The site on large ribosomal subunit protein uL6 from Omnitrophica bacterium posed a problem of mixed chemistry. Aliphatic side chains and methionines lay beside carboxylates and lysines, so a binder had to cover nonpolar surface without stranding charged groups away from water or a partner. All structures and binding effects described here were computed, not measured.

Target sequence: MSRIAKTPVVLPKDVKVNFDKVKINVEGPKGKLSMVLPADIALEHKGDQLFVNRLCDTKQARSNHGTTKRLIVNMCAGVSTGHRRDLEIQGVGFRAAVQGNKLVMNLGFSHPVEYEVPKEVKVVSAKPTEISIEGMDKALVGLVAAKIRGFKPPEPYKGKGIRYAGEVVKRKQGKQVTK

Starting nanobody (VHH): EVQLLESGGGLVQPGGSLRLSCAASGFLSDLDYLSWVRQAPGKGPEWVSGIYGVSGITYYADSVQGRFTISRDNSKNTLYLQMNSLRAEDTAVYYCARSTLGTRSGYRDGGYFDSRGQGTLVTVSS

Structure prediction before any mutation:
């Protein structure tokens, strides 16, 4: 008997689940998400609680149990309220704009940076110095945000570049580095 | 470099099922977007389904939602497409495709991809 599964997933009121041995579908106001279940994981739905149980006590089953539970929690939140990451651009002349399914950025390079946004997330630039990434898939939202930041990470002296909203940029002061 | 090889296509009656496989010869990572794209005779490419390695979340075109299931077996470096309740309009050459997430649009509308296989023909005919 596993004591590791003591905390069930509490389903939000606006979220419905449908599952079999192979997959789970999660539906809410923002849409639907699906995932394929590992063979060593079984689900049990009781009222507004979803129990994630492992079928054996192997290292792989313990890993699958934790990952599957976390993913289901994120899927429920994703279809209910959604996931969002906000970015800020610092630097004179640095700016972003959304053109169809592309994010086009001027970041001081010789050419604009063009990034085609995955269909499953929405990227919005309400101001030329602000970028928001929204979607139902938490890991994808995070990865897209990290990719966009990675085009021009904040530099350590003036902090020019793309940062997460509220990110503390480590600043350097001091002497020049000799060879 | 990843090379992709599709298999499992064939002739099937409407309402039937097929399972397509895509074997990869290189490394597949959590940063990969893996997808199935199909091309019917005389038409452009159409994205069918995709799976994000980072999350394992699966996505489907409206035309196949509920009938098709994409899955990935990392231990075998293989992508699958289980196709149920097949219809005549599902007749196409099916391609397995890979792109590195966040560098290019995946295969959503037959766009850019880093690697694509030769395709496997699925014919749905009574």
């Amino acid at each position: 008997m596993s004591r590791i599964a003591k905390t069930p997933v509490v389903l939000p009121k606006d979220v419905k689940v449908n599952f079999d041995k192979v997959k789970i579908n999660v539906e809410g106001p923002k849409g639907k998400l699906s995932m394929v279940l590992p063979a060593d994981i079984a689900l049990e739905h009781k009222g507004d609680q979803l129990f994630v149980n492992r079928l054996c006590d192997t290292k792989q089953a313990r890993s699958n149990h934790g990952t599957t539970k976390r993913l289901i929690v994120n899927m429920c939140a994703g279809v209910s309220t959604g996931h969002r990451r906000d970015l800020e651009i610092q630097g004179v002349g640095f700016r972003a704009a959304v053109q169809g399914n592309k994010l086009v950025m001027n970041l001081g390079f010789s050419h604009p940076v063009e990034y085609e946004v995955p269909k499953e997330v929405k990227v919005v630039s309400a101001k030329p110095t602000e970028i928001s990434i929204e979607g139902m898939d938490k890991a994808l939202v995070g990865l897209v945000a990290a990719k966009i930041r990675g085009f021009k990470p904040p530099e350590p002296y003036k902090g020019k570049g793309i940062r997460y909203a509220g990110e503390v940029v480590k600043r350097k002061q001091g002497k020049q580095v000799t060879k | 470099e990843v090379q992709l090889l599709e298999s499992g296509g064939g002739l099937v009656q409407p309402g039937g099922s097929l399972r397509l496989s895509c074997a990869a010869s290189g490394f597949l990572s959590d940063l990969d977007y893996l997808s199935w794209v199909r091309q019917a005779p005389g038409k452009g490419p159409e994205w069918v389904s995709g799976i994000y390695g980072v999350s394992g979340i699966t996505y489907y075109a409206d035309s196949v939602q509920g009938r098709f299931t994409i899955s990935r077996d990392n231990s075998k470096n293989t992508l699958y497409l289980q196709m149920n309740s097949l219809r005549a309009e599902d007749t196409a050459v099916y391609y397995c495709a890979r792109s590195t997430l966040g560098t290019r649009s995946g295969y959503r509308d037959g766009g850019y991809f880093d690697s694509r296989g030769q395709g496997t023909l699925v014919t749905v005919s009574s």

Residues are numbered sequentially along each chain, not by an antibody scheme. Initially, binder L31, V54 and L101 gathered around target L143, and binder I57 lay against target M75 and D137. Hydrogen bonds joined binder Y52 to target E120, binder S55 and Y59 to target D137, binder T58 to target S34, and binder T69 to target K23. Each mutant was made from the best design so far, and all replacements were in the binder.

## R108Y

The predicted binding outlook for R108Y was strongly negative. The original CDR3 arginine had no lasting target contact, and the mutant could not be placed reliably, so the contacts did not explain the loss.

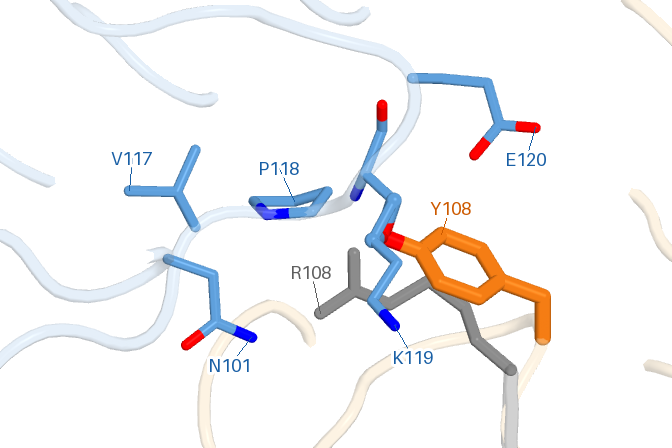
R108Y near target N101 and V117 to E120, with the old side chain gray, the new one orange and target residues blue. Dashes in these pictures mark polar contacts in a single prediction; a bond that most other predictions lack is treated as absent in the text.

## S55D+I57V

With S55D+I57V, much looser binding was predicted, and no dependable complex emerged. Binder S55 had hydrogen-bonded to target D137, which an aspartate might repel, while valine at 57 offered less reach toward target M75. The two effects were not separated.

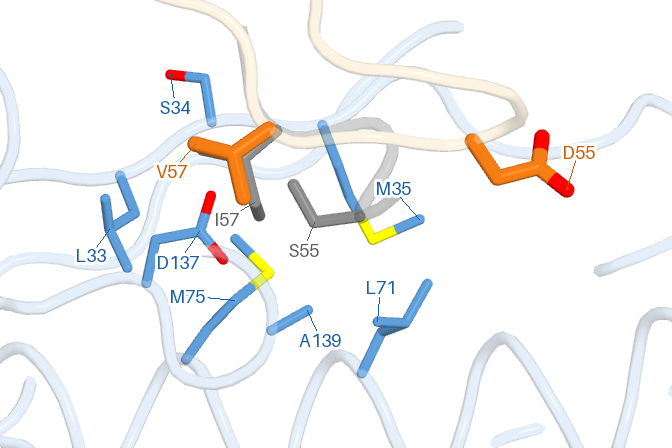
S55D+I57V laid onto the earlier pose, near target M75 and D137.

## Y52P

Grafting Y52P onto the starting design left its predicted grip about the same. The tyrosine had hydrogen-bonded to target E120 and rested against target L140, whereas proline only grazed target D137 and L140. Binder Y33 took up a hydrogen bond to E120, which may have compensated. The starting design was retained.

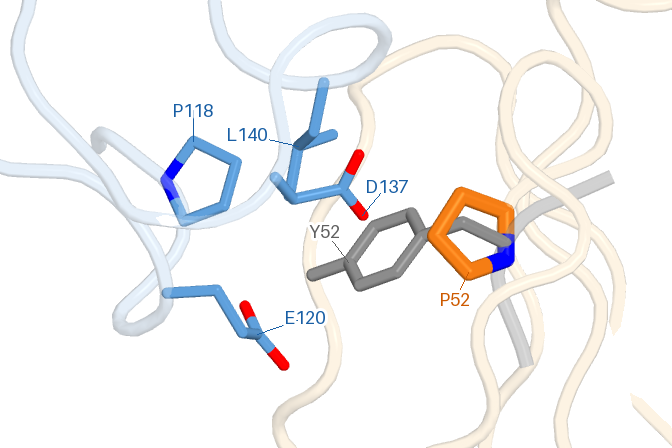
Y52P beside target P118, E120, D137 and L140.

## V54I

For V54I, the computed outlook was sharply unfavorable. Valine had nestled against helical target residues A139 and L143, but the mutant had no trustworthy placement. The extra carbon may have been hard to accommodate in CDR2 as it then stood.

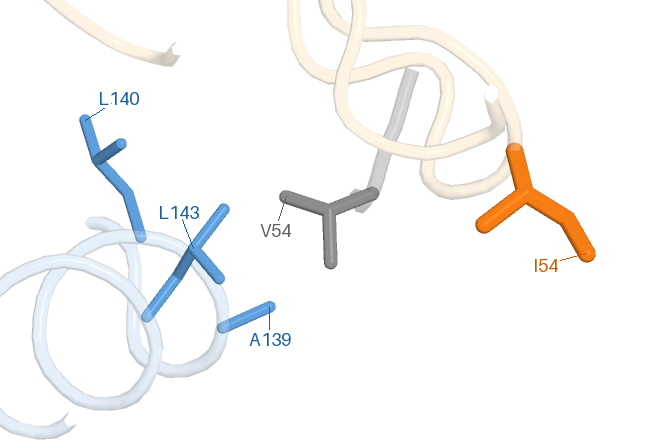
V54I laid onto the earlier pose, facing target A139, L140 and L143.

## S55M

When S55M was introduced, modelled binding became much looser, and the docking was uncertain. Methionine could not reproduce the serine's hydrogen bond to target D137, suggesting that this position needed a small hydrogen-bond donor.

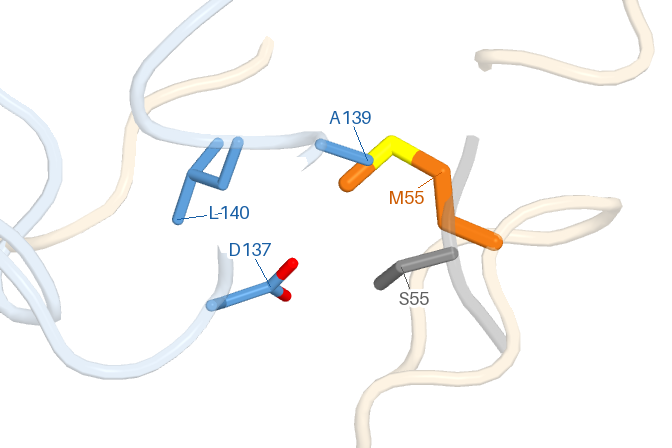
S55M laid onto the earlier pose, near target D137, A139 and L140.

## S55Y+I57N+T58R+G102I

Adding S55Y+I57N+T58R+G102I greatly loosened the predicted grip and left the complex unresolved. Binder S55 and T58 had hydrogen-bonded to target D137 and S34, binder I57 had covered target M75, and binder G102 had skimmed target Y115 and K147. Added bulk or lost interactions could have been responsible, but no one replacement could be blamed.

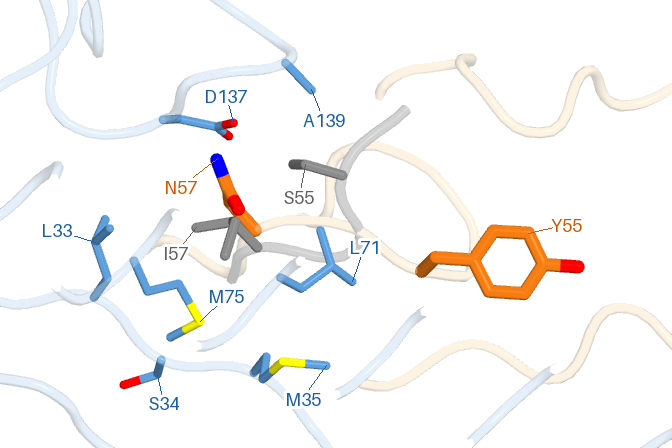
S55Y and I57N laid onto the earlier pose, near target S34, M75 and D137.

## Y59F+R108L

The predicted outlook for Y59F+R108L was strongly negative, with no credible binding geometry. Phenylalanine lacked the hydroxyl through which binder Y59 had bonded to target D137. However, the arginine at 108 had already proved sensitive despite having no stable contact, so either change could have mattered.

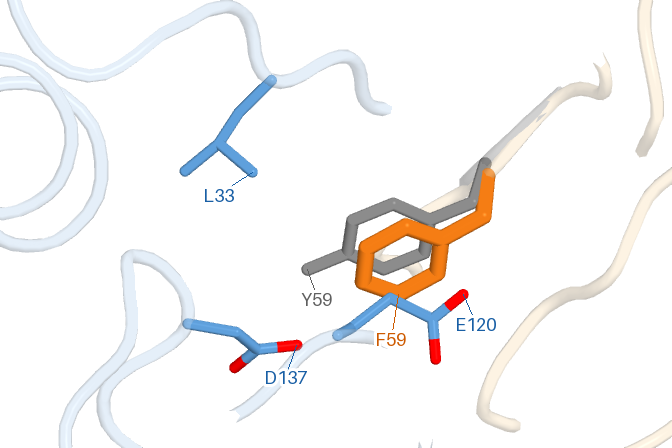
Y59F laid onto the earlier pose, among target L33, E120 and D137.

## Y52P+V54I+G56V+G111S

Introducing Y52P+V54I+G56V+G111S gave much tighter predicted binding, and this became the best design so far. The binder shifted on the target. Where binder G56 had only brushed target S34 and M35, valine supplied nonpolar contact with target M35 and L71. Binder P52 met target L140, binder I54 met target A139 and L143, and binder S111 made no persistent contact.

Elsewhere, binder Y33 hydrogen-bonded to target E120 and binder D32 formed a salt bridge with target K147, while binder Y59 left target L33. Since Y52P alone had been neutral and V54I alone harmful, the gain apparently depended on the other replacements or on the combination.

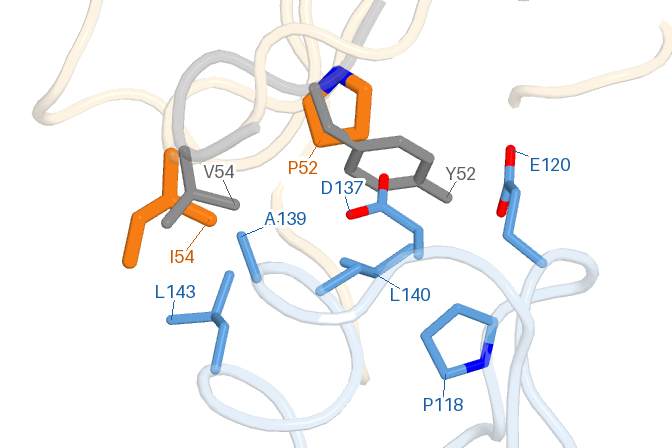
Y52P and V54I beside target E120, A139, L140 and L143.

## G53L+I57Y

Grafting G53L+I57Y onto that design improved its modelled grip, and both replacements were carried forward. Tyrosine kept the isoleucine's contacts with target L33, M75 and D137, added target M35, and hydrogen-bonded to the backbone of target L71. A ring tipped with a hydroxyl plausibly suited this largely nonpolar patch. Binder position 53 had no lasting contact before or after, though an indirect contribution remained possible. Binder L31, I54 and Y59 gained nonpolar contacts, and the salt bridge to target K147 disappeared.

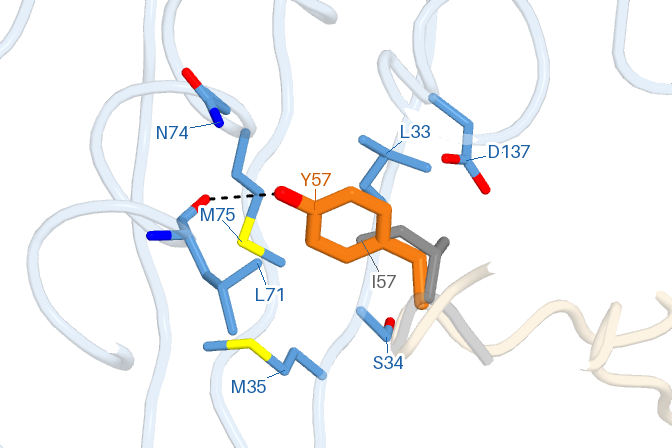
I57Y among target L33, M35, L71, M75 and D137.

## S55R+Y59P+L101W+Y107N

For S55R+Y59P+L101W+Y107N, the computed outlook was very poor, and no reliable arrangement was found. The mutant removed both binder hydroxyls bonded to target D137 and enlarged the side chain against target P118. It also removed binder Y107, which by then hydrogen-bonded to target E120 and the backbone of target K119. The individual costs were unknown.

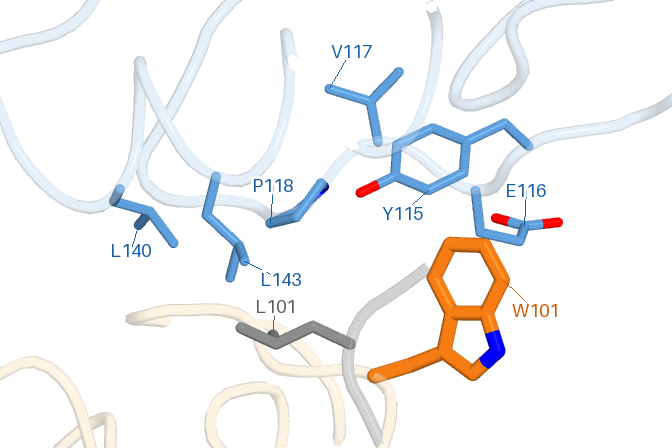
L101W laid onto the earlier pose, near target Y115 to P118, L140 and L143.

## L53G+I54F+Y57I+Y107S

With L53G+I54F+Y57I+Y107S, much looser binding was expected. Binder F54 merely grazed target L143, where isoleucine had fitted against target A139, L140 and L143. Binder I57 gave up target M35 and L71, binder S107 lost the tyrosine's bonds to target K119 and E120, and binder position 53 still had no stable contact. The backbone bond from binder G102 to target E116 and the salt bridge from binder R108 to target E120 also vanished, so the damage spanned CDR2 and CDR3.

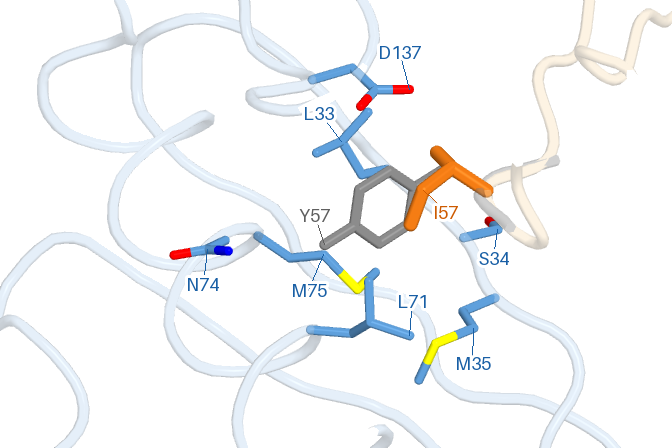
Y57I among target L33, M35, L71, M75 and D137.

## Y57I+Y107R

Adding Y57I+Y107R loosened the predicted grip. Isoleucine again lacked the contact with target M35 and the bond to target L71, while arginine did not take over the tyrosine's interactions with target K119 and E120. A complementary charge near E120 was evidently no guarantee of a salt bridge. Backbone-mediated bonds from the binder to target K23 and E116 were lost as well.

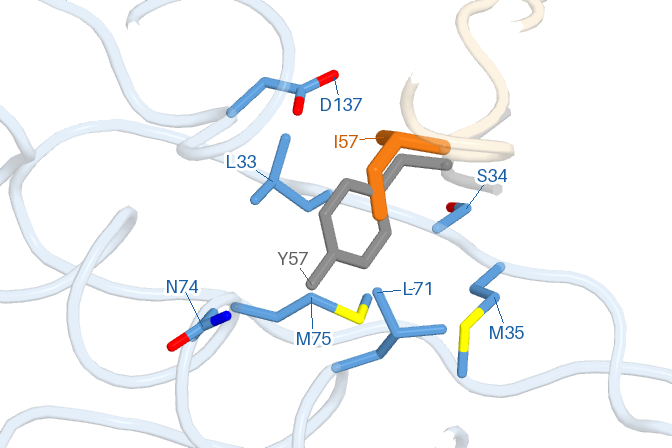
Y57I beside target L33, M35, L71 and M75.

## L31G

The predicted outlook for L31G was roughly neutral, and it was not kept. Glycine surrendered most of the leucine's contact with target L143, while binder Y57 gained a hydrogen bond to the backbone of target M75. Either the leucine contributed little or the new bond offset its loss.

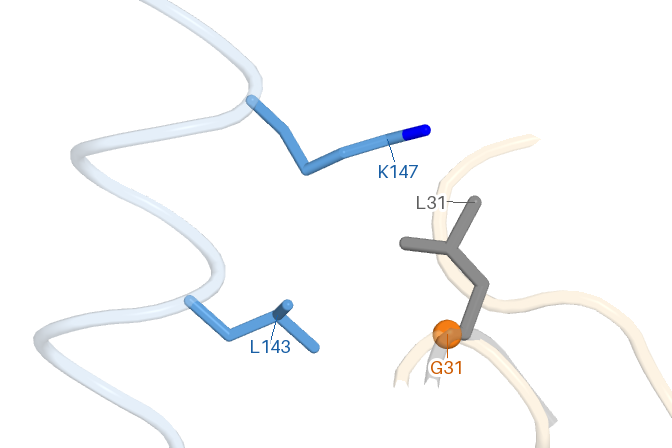
L31G near target L143 and K147.

## S111G

When the reversion S111G was introduced, computed binding became much looser. Neither residue held a target contact, yet binder G102 and Y107 lost their bonds to the backbones of target E116 and K119. This single change showed that the serine mattered, perhaps because the more flexible glycine let CDR3 drift from its binding shape.

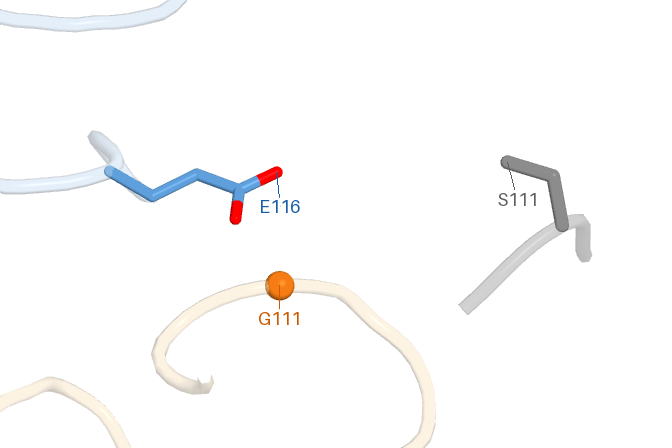
S111G with target E116, the old binder laid onto the new pose.

## R104L

Grafting R104L onto the best design so far greatly weakened its predicted grip. Arginine had only brushed target E116, and leucine found a nonpolar partner in target F151, but binder R108 lost its salt bridge to target E120. The new contact may have drawn the loop away from a more valuable one.

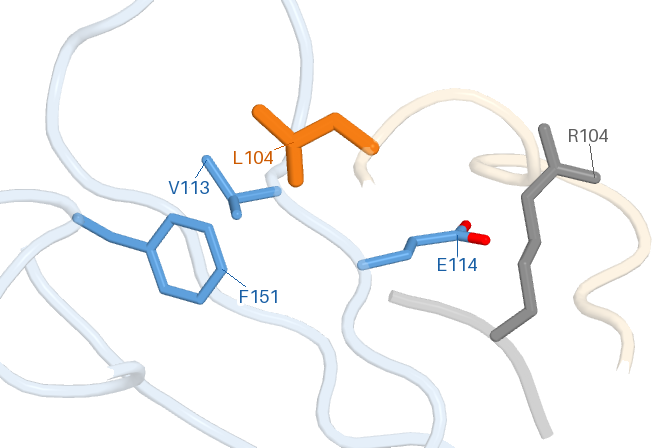
R104L near target V113, E114 and F151, the old binder laid onto the new pose.

## Y112D

For Y112D, the modelled outlook was positive, and the mutant became the best design so far. Neither side chain engaged the target consistently, but binder Y60 gained contact with target S34, and binder Y107 settled against target E120. The benefit was presumably indirect, and the contacts did not reveal its mechanism.

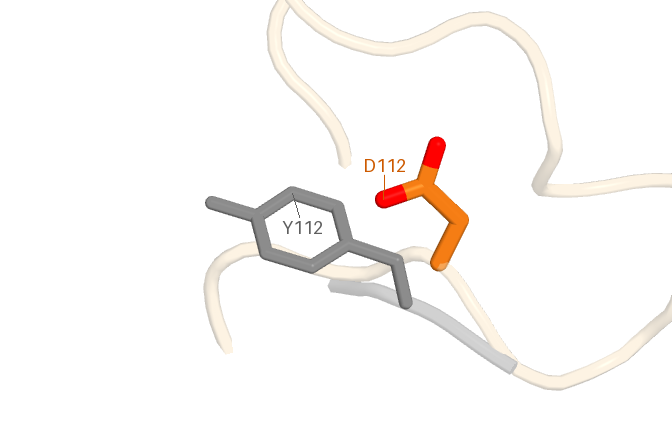
Y112D, with no target residue close enough to be drawn.

## Y33S+T103A+S105Y+R108K

Introducing Y33S+T103A+S105Y+R108K gave much looser predicted binding. Binder S33 and K108 lost the hydrogen bond and salt bridge to target E120, even though lysine preserved the charge. Binder Y105 lost the serine's bond to target E116 and only skimmed target K119 and E120. New backbone bonds from binder L101, A103 and R104 suggested a rearranged loop but did not compensate, and binder Y59 also lost its bond to target D137.

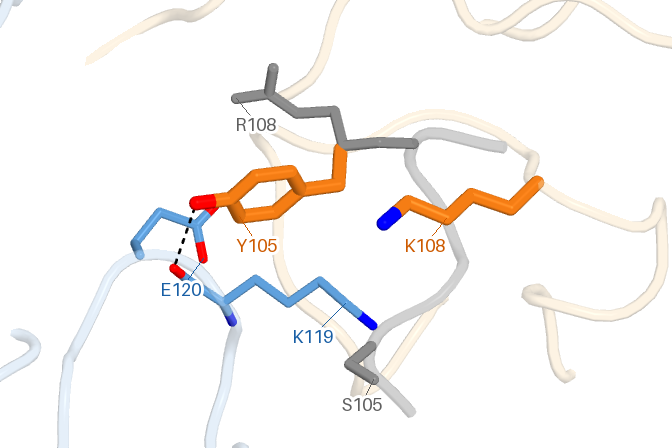
S105Y and R108K near target K119 and E120, the old binder laid onto the new pose.

## I54F+Y57I

Adding I54F+Y57I greatly loosened the computed grip. Phenylalanine this time retained the contacts with target A139, L140 and L143, whereas isoleucine again lost target M35 and the bond to target L71. The visible losses lay at position 57, but Y57I was never made alone, and a poorer fit of the ring at 54 could not be excluded.

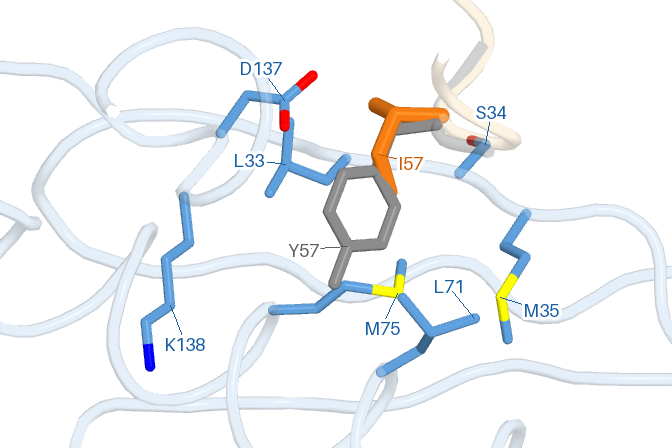
Y57I among target L33, M35, L71, M75, D137 and K138.

## The final design and the site's preferences

The best design overall carried Y52P+G53L+V54I+G56V+I57Y+G111S+Y112D. It was predicted to bind far better than the start, with a confidently modelled interface.

Final sequence: EVQLLESGGGLVQPGGSLRLSCAASGFLSDLDYLSWVRQAPGKGPEWVSGIPLISVYTYYADSVQGRFTISRDNSKNTLYLQMNSLRAEDTAVYYCARSTLGTRSGYRDGSDFDSRGQGTLVTVSS

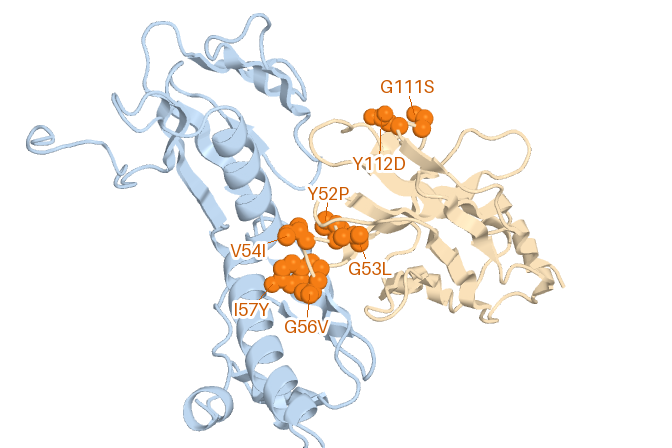
The final complex, with the target pale blue, the binder pale orange and side chains that differ from the start as orange spheres.

The predictions favored a CDR2 that covered the nonpolar surface: binder P52 and aliphatic I54 against the target helix bearing A139, L140 and L143, and binder V56 and aromatic Y57 over the patch formed by target L33, M35, L71 and M75. Hydroxyls served the polar border, from binder S55 and Y59 to target D137 and from binder T58 to the backbone of target S34. Target E120 was best met by binder Y33, Y107 and R108, and target E116 by binder S105 and the backbone of binder G102. Binder R104, S111 and D112 were also preferred, despite little or no direct contact.

The predictions disfavored methionine at binder position 55, leucine at 104, tyrosine at 108 and glycine at 111. Combinations that put bulk or charge at 55, placed phenylalanine at 54, or removed the tyrosines at 57 or 107 also fared poorly. Isoleucine at 54 was favored only in company with other replacements, so these preferences applied to the loops as a whole and might not transfer one residue at a time.